The target was a DUF1476 domain-containing protein: MGHEMDFVRQGEMKFKVIARRNKLLGLWAAEKMGITGETAKEYSKEVVASDFEEPGDDDVVRKVMKDFAEKDVGVSEDQLRQEMDALLGVALGQIKSDSA

The starting binder was a nanobody (VHH) of 125 residues: EVQLVESGGGLVQPGGSLRLSCAASGFTFSSSSFSWVRQAPGKGLEWIGRIGIASTTKYNPSLKSLVTISRDNSKNTLYLQMNSLRAEDTATYYCAKIDFEYLGPPPGLGGLDYWGQGTTVTVSS

The site was a largely helical surface, rich in charged side chains. Residues are numbered sequentially along each chain, not by an antibody scheme. All structures and binding outcomes described here came from computation rather than measurement.

In the binder's CDR1 loop, S31 and S33 hydrogen-bonded to target T39 and E46, respectively. CDR2 set I53 against target E42 and Y43, placed A54, T56 and T57 along the helix bearing target K66, D67 and E70, and paired R50 and K58 with target E53. From CDR3, F100 and E101 reached the surface around target K45.

## Round 1

T56→W/F100→Y/E101→A in the binder weakened predicted binding to the target. In CDR2, T56 had hydrogen-bonded to target D67 and lain against K66, D67 and E70. Tryptophan rested on target K63 and K66 instead, and binder T57 lost its backbone hydrogen bond to K66. In CDR3, tyrosine kept the contacts of F100, but A101 gave up the salt bridge to target K45. These polar losses probably outweighed a new contact between binder P106 and target E53. The starting sequence remained the working design.

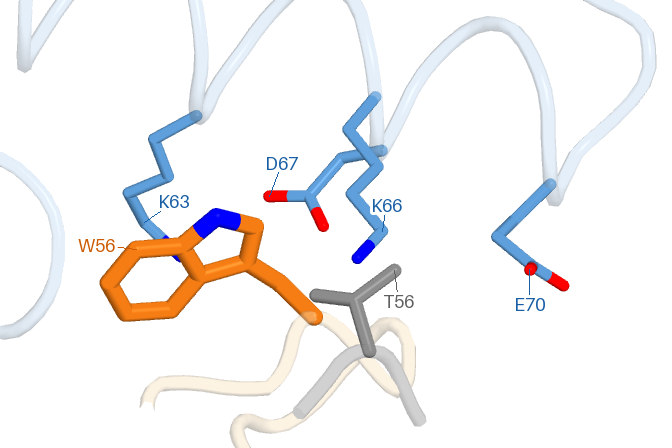
T56→W beside target K63, K66, D67 and E70, with the old side chain in gray, the new one in orange and target residues in blue. Only one of the repeated predictions is pictured each time, with dashes for its possible hydrogen bonds; some don't hold up in repeat predictions, and the text doesn't count them.

## Round 2

Carrying F100→P, the binder was predicted to bind far worse than the working design. The CDR3 phenylalanine had covered target K45, E46 and A49, and the variant could not be placed reliably on the target. An aromatic ring can lie across alanine and the carbon stems of charged side chains. Proline probably left that patch uncovered, and may also have distorted the loop.

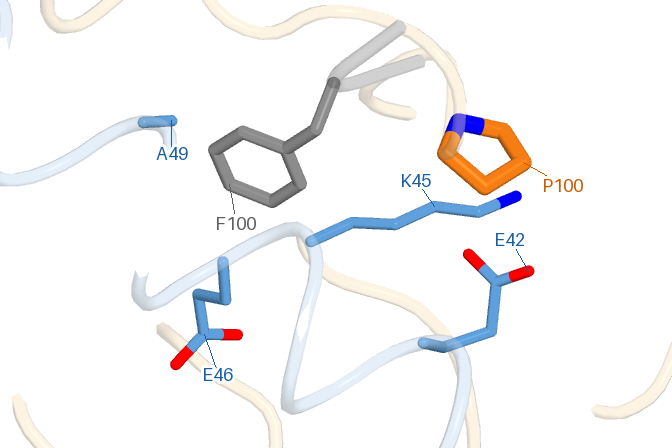
F100→P laid onto the earlier pose, with target E42, K45, E46 and A49.

## Round 3

With S31→K/K58→S/G104→F, the binder was expected to bind the target far less avidly. The mutations removed the CDR1 hydroxyl beside target T39 and a CDR2 charge paired with target E53, and added a ring where CDR3 had only grazed target F52. No dependable complex emerged, so their separate effects remained unknown.

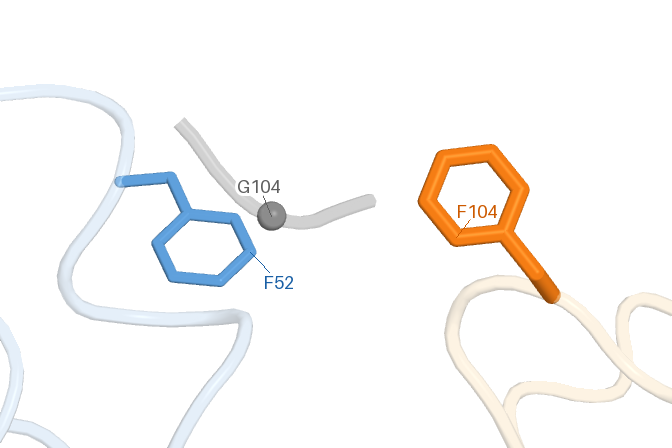
G104→F laid onto the earlier pose, with target F52.

## Round 4

For A54→V/P107→Y/G108→P, computed binding improved relative to the working design. In CDR2, A54 had touched only target D67, whereas valine also reached M33, Y43, E70 and K71. Its two extra methyl groups appeared to fill a partly hydrophobic recess. CDR3 positions 107 and 108 made no lasting contact before or after. Valine was therefore the likeliest contributor, although an effect on loop shape could not be excluded. All three mutations entered the working design.

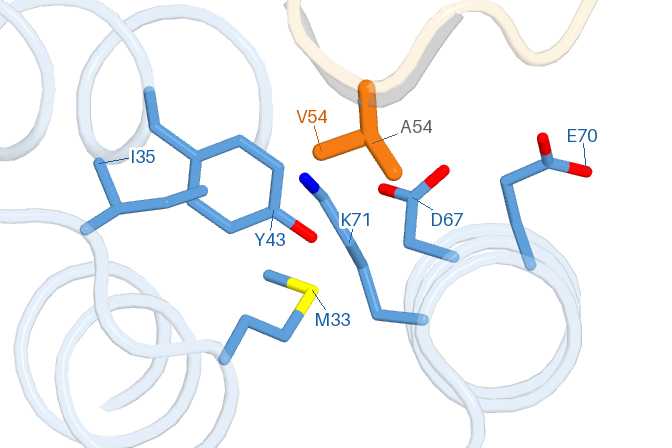
A54→V among target M33, I35, Y43, D67, E70 and K71.

## Round 5

R50→W/L103→V/Y107→L in the binder greatly weakened predicted binding. CDR2 exchanged the salt bridge from R50 to target E53 for tryptophan contacts with target E46 and F52. In CDR3, the shorter V103 lost leucine's hold on target F52, which L107 only brushed. The binder also shifted on the target, suggesting that the new packing could not replace the original anchors.

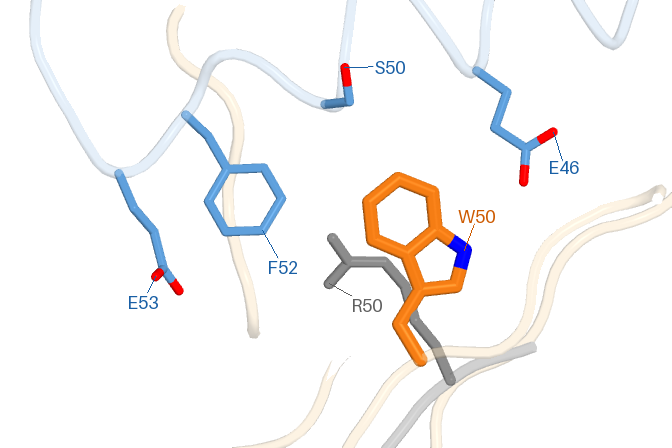
R50→W with target E46, S50, F52 and E53.

## Round 6

Carrying G52→K/I53→R/F100→H, the binder was modelled as binding far worse than the working design. In CDR2, G52 had sat just within reach of target E46, while I53 lay against target E42 and Y43 and bonded through its backbone to E46. The variant had no well-defined placement. Positive charges might seem suited to these glutamates, but long side chains may not have fitted so close to the helix. Histidine also made the CDR3 ring smaller and more polar.

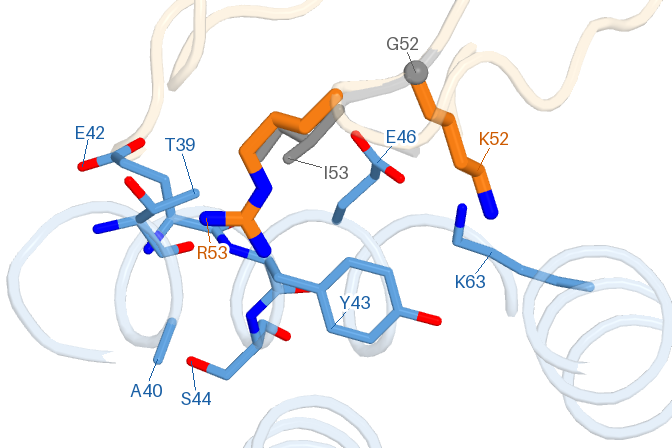
I53→R and G52→K laid onto the earlier pose, with target residues including E42, Y43, E46 and K63.

## Round 7

With V54→L/T56→W/K58→R, the binder was expected to bind far less avidly. All three mutations lay in CDR2, and no trustworthy arrangement was found. Arginine preserved the charge facing target E53, but leucine may have overfilled the recess by target M33 and Y43, and tryptophan removed the hydroxyl beside target D67.

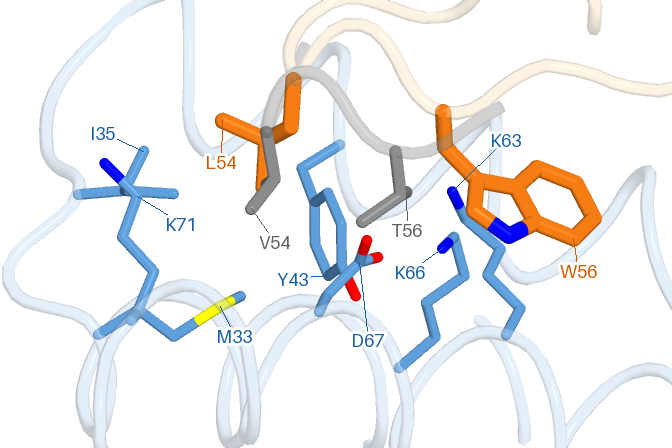
V54→L and T56→W with target M33, I35, Y43, K63, K66, D67 and K71.

## Round 8

For S30→N/R50→N/G52→R, computed binding deteriorated sharply relative to the working design. CDR1 position 30 still only grazed target T39, while N50 in CDR2 lost the salt bridge to target E53. Binder R52 and I53 both gained packing against target E46, but the arginine also came near target K63. A lost ion pair and a new meeting of like charges plausibly cost more than the packing returned.

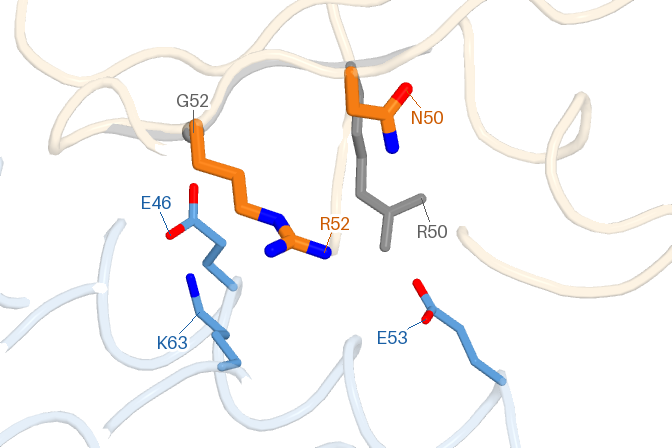
G52→R and R50→N with target E46, E53 and K63.

## Round 9

I53→K/T57→E/F100→D in the binder severely weakened predicted binding. Charges replaced the hydrophobic side chains lying on target Y43 and A49, as well as the threonine whose backbone bonded to target K66. The new contacts could not be established. Loss of nonpolar packing was a reasonable explanation, perhaps compounded by repulsion between binder D100 and target E46.

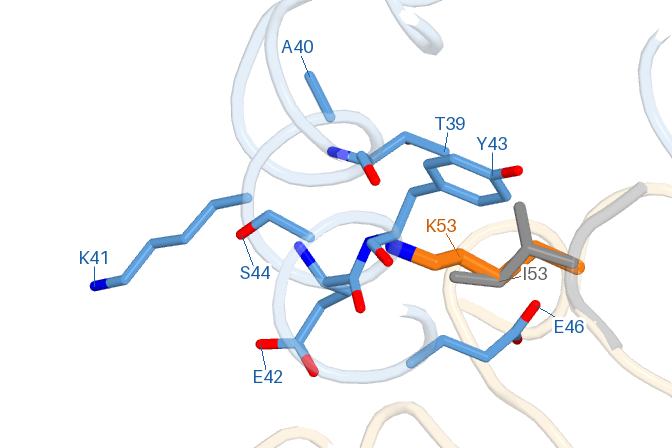
I53→K laid onto the earlier pose, with target residues including T39, E42, Y43 and E46.

## Round 10

Carrying P106→G, the binder was predicted to bind better than the working design. Neither residue at this CDR3 position made a persistent target contact, so the contacts did not explain the gain. Glycine permits backbone angles that proline forbids, and may have let the loop settle more comfortably. The mutation was carried forward.

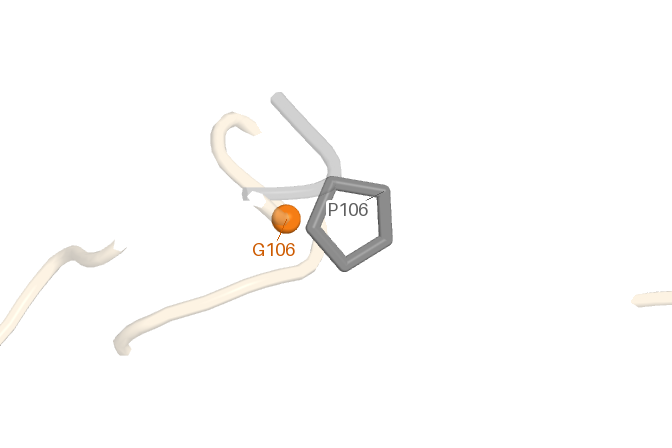
P106→G, with no target residue close enough to be drawn.

## Round 11

With S30→A/S31→L/K58→R, the binder was expected to bind much less avidly. In CDR1, A30 lost a glancing contact with target T39, and L31 lay against target E38 and T39 without serine's hydrogen bond. In CDR2, R58 paired with both E53 and D59 of the target, but binder I53 no longer rested on target Y43. The added salt bridge apparently did not make up for these losses.

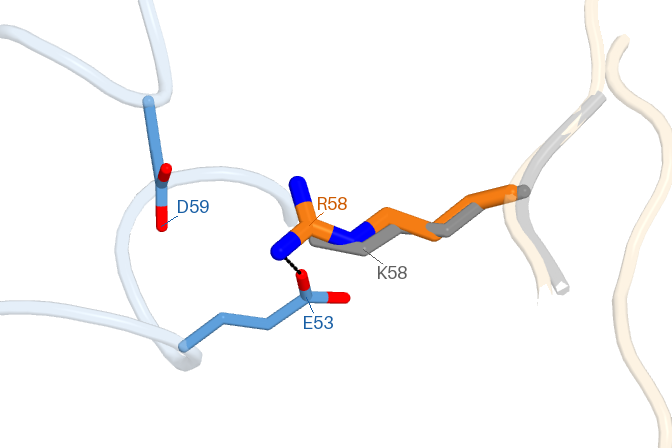
K58→R with target E53 and D59.

## Round 12

For S33→A/S55→G/K58→E, modelled binding improved over the working design. The charge reversal at CDR2 position 58 changed its partner from target E53 to target K66. In CDR1, A33 gave up the hydrogen bond to target E46 and kept only a light touch, while CDR2 position 55 remained without stable contact. The new ion pair may have reinforced the hold of binder T56 and T57 on the same lysine, but its effect was not isolated. All three mutations joined the working design.

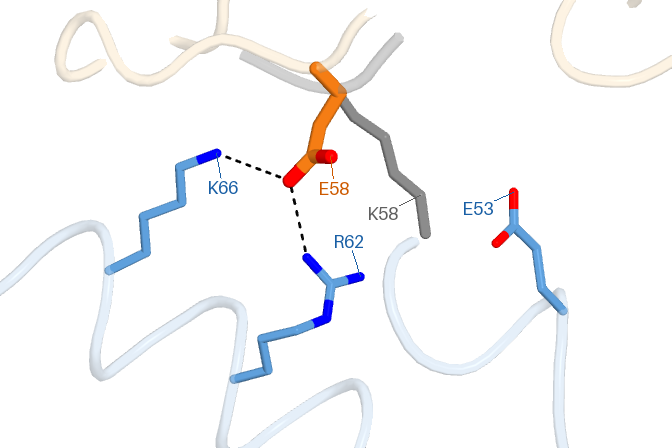
K58→E with target E53, R62 and K66.

## Round 13

S30→G/V54→L/E101→P in the binder greatly weakened predicted binding. No reliable complex was obtained. Binder S30 had been peripheral, but V54 had occupied the recess by target M33 and Y43, and E101 had paired with target K45. Crowding by leucine, the missing charge or proline's constraint on CDR3 could each have contributed.

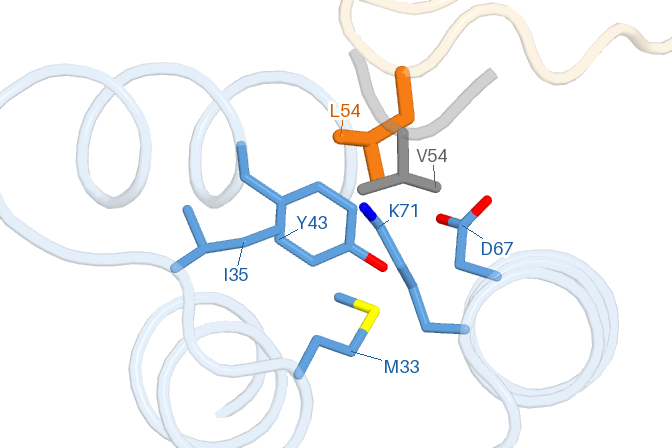
V54→L with target M33, I35, Y43, D67 and K71.

## Round 14

Carrying V54→P/E58→K/Y107→N, the binder was predicted to bind far worse than the working design. Its position on the target was uncertain. Proline may have bent CDR2 at the recess, and lysine could not maintain the salt bridge to target K66. Binder Y107 had only skimmed target E53, so it had less direct contact to lose.

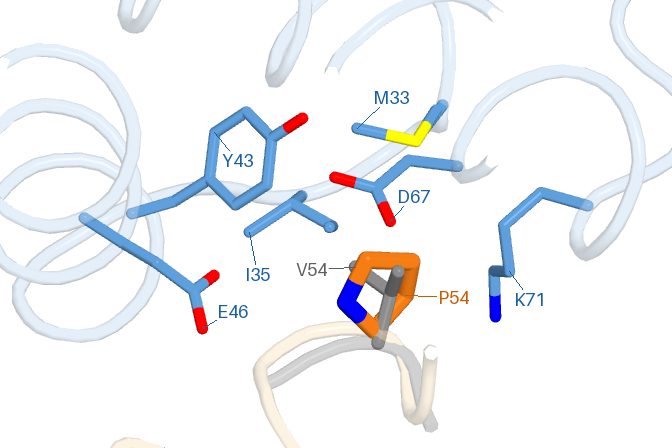
V54→P laid onto the earlier pose, with target M33, I35, Y43, E46, D67 and K71.

## Round 15

With A33→N, the binder was expected to bind far less avidly. Where the CDR1 alanine had scarcely reached target E46, asparagine pressed against it and formed a hydrogen bond. Elsewhere, however, binder E101 lost its packing against target K45. The contacts hardly accounted for so large a decline, although the bigger side chain may have disturbed the seating of CDR3.

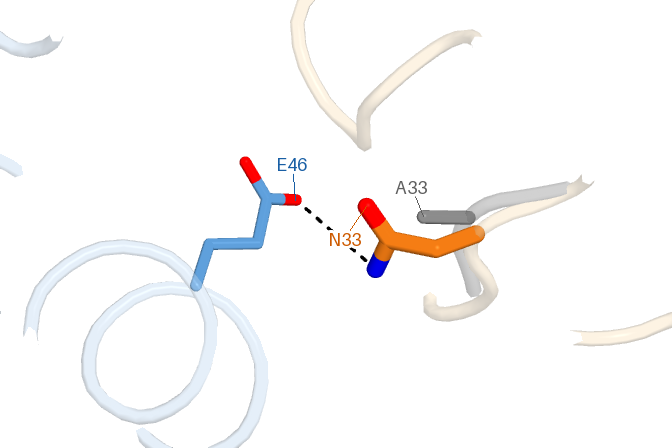
A33→N with target E46.

## Round 16

For V54→Q, computed binding deteriorated steeply relative to the working design. Valine had nestled among target M33, Y43, D67 and K71, and the glutamine variant found no convincing placement. This single mutation showed how sensitive the CDR2 position was, and suggested that a longer, polar side chain suited the recess poorly.

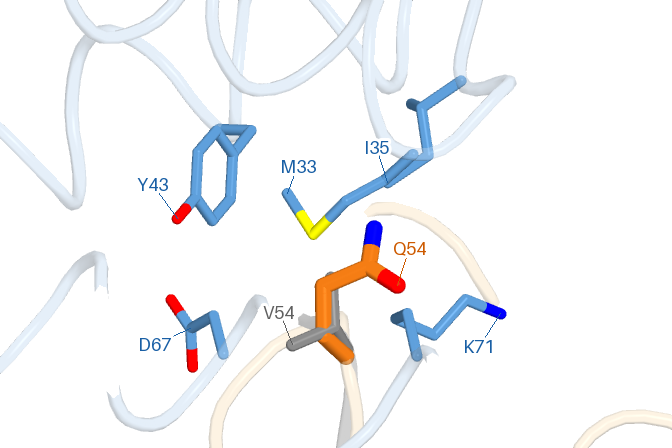
V54→Q laid onto the earlier pose, with target M33, I35, Y43, D67 and K71.

## Round 17

S30→N/A33→T/G52→K in the binder strongly weakened predicted binding. Binder S30 had grazed target T39, and the small A33 and G52 had both lightly touched target E46. The variant's contacts were unresolved, but crowding around E46 would fit the earlier results with larger residues at binder positions 33 and 52.

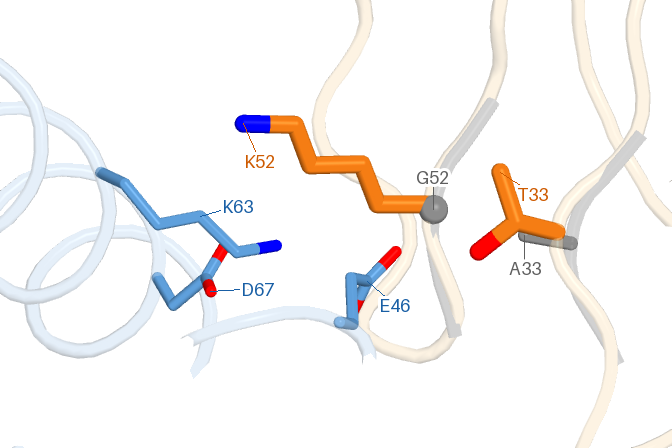
G52→K and A33→T laid onto the earlier pose, with target E46, K63 and D67.

## Round 18

Carrying E58→W/F100→N/G104→Y, the binder was modelled as binding far worse than the working design. In CDR2, W58 lay on target K63 and K66 without a salt bridge, and T56 lost its packing against target D67 and E70. In CDR3, N100 kept target K45 and E46 but no longer reached A49. Target F52 was only brushed by Y104, and gained binder P105 as a partner while losing L103. The damage thus appeared to be spread across both loops.

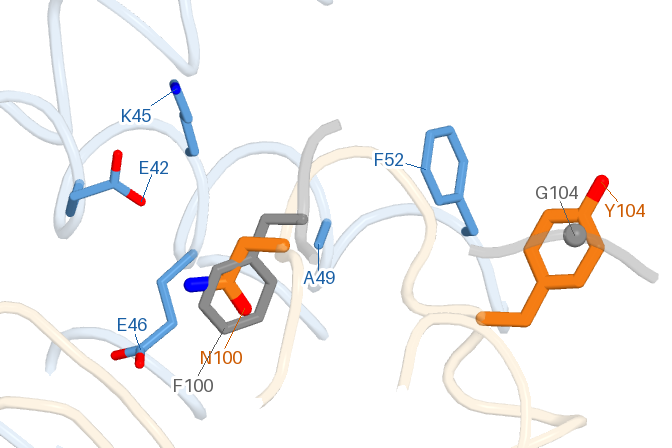
F100→N and G104→Y with target E42, K45, E46, A49 and F52.

## Round 19

With V54→D, the binder was expected to bind the target far less avidly. No credible bound structure resulted. In valine's place, aspartate would have partly buried a negative charge beside target M33 and Y43 and close to the like charge of target D67, which probably explained the loss.

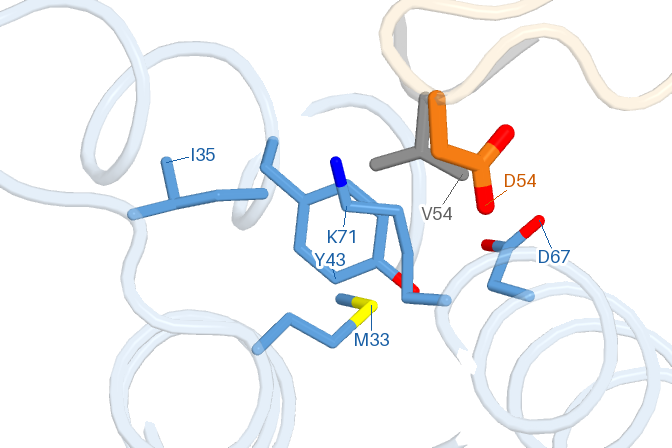
V54→D laid onto the earlier pose, with target M33, I35, Y43, D67 and K71.

## The final design

The best design was the one reached in round 12: EVQLVESGGGLVQPGGSLRLSCAASGFTFSSSAFSWVRQAPGKGLEWIGRIGIVGTTEYNPSLKSLVTISRDNSKNTLYLQMNSLRAEDTATYYCAKIDFEYLGPGYPLGGLDYWGQGTTVTVSS

It carried S33→A/A54→V/S55→G/K58→E/P106→G/P107→Y/G108→P, accumulated in rounds 4, 10 and 12. It was predicted to bind far better than the starting nanobody, and its interface was modelled with confidence.

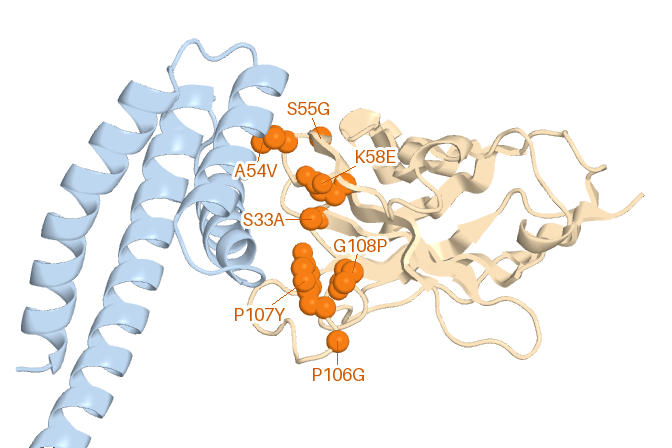
The whole final complex, with the target in pale blue, the binder in pale orange and the side chains that differ from the start as orange spheres.

The predictions favored an interface built around CDR2. Binder I53 supplied hydrophobic packing on target E42, Y43 and E46, and a compact, nonpolar valine at 54 fitted among target M33, Y43, D67 and K71. Binder T56 hydrogen-bonded to target D67, while the T57 backbone and an acidic residue at 58 held target K66. In CDR1, the small, polar S31 bonded to target T39. CDR3 contributed an aromatic F100 over target K45, E46 and A49, an acidic E101 against target K45, and a hydrophobic L103 on target A49 and F52. Glycine was preferred to proline at binder position 106.

The clearest things to avoid, each predicted from a single mutation, were glutamine or aspartate at binder position 54, proline at 100 and asparagine at 33. Combined mutations argued less directly for keeping R50, and against long basic residues at 52 or 53, leucine or proline at 54, and tryptophan at 56. Although this target surface was highly charged, the predictions favored closely fitting nonpolar side chains at the center, small residues beside target E46, and acidic partners for target K45 and K66.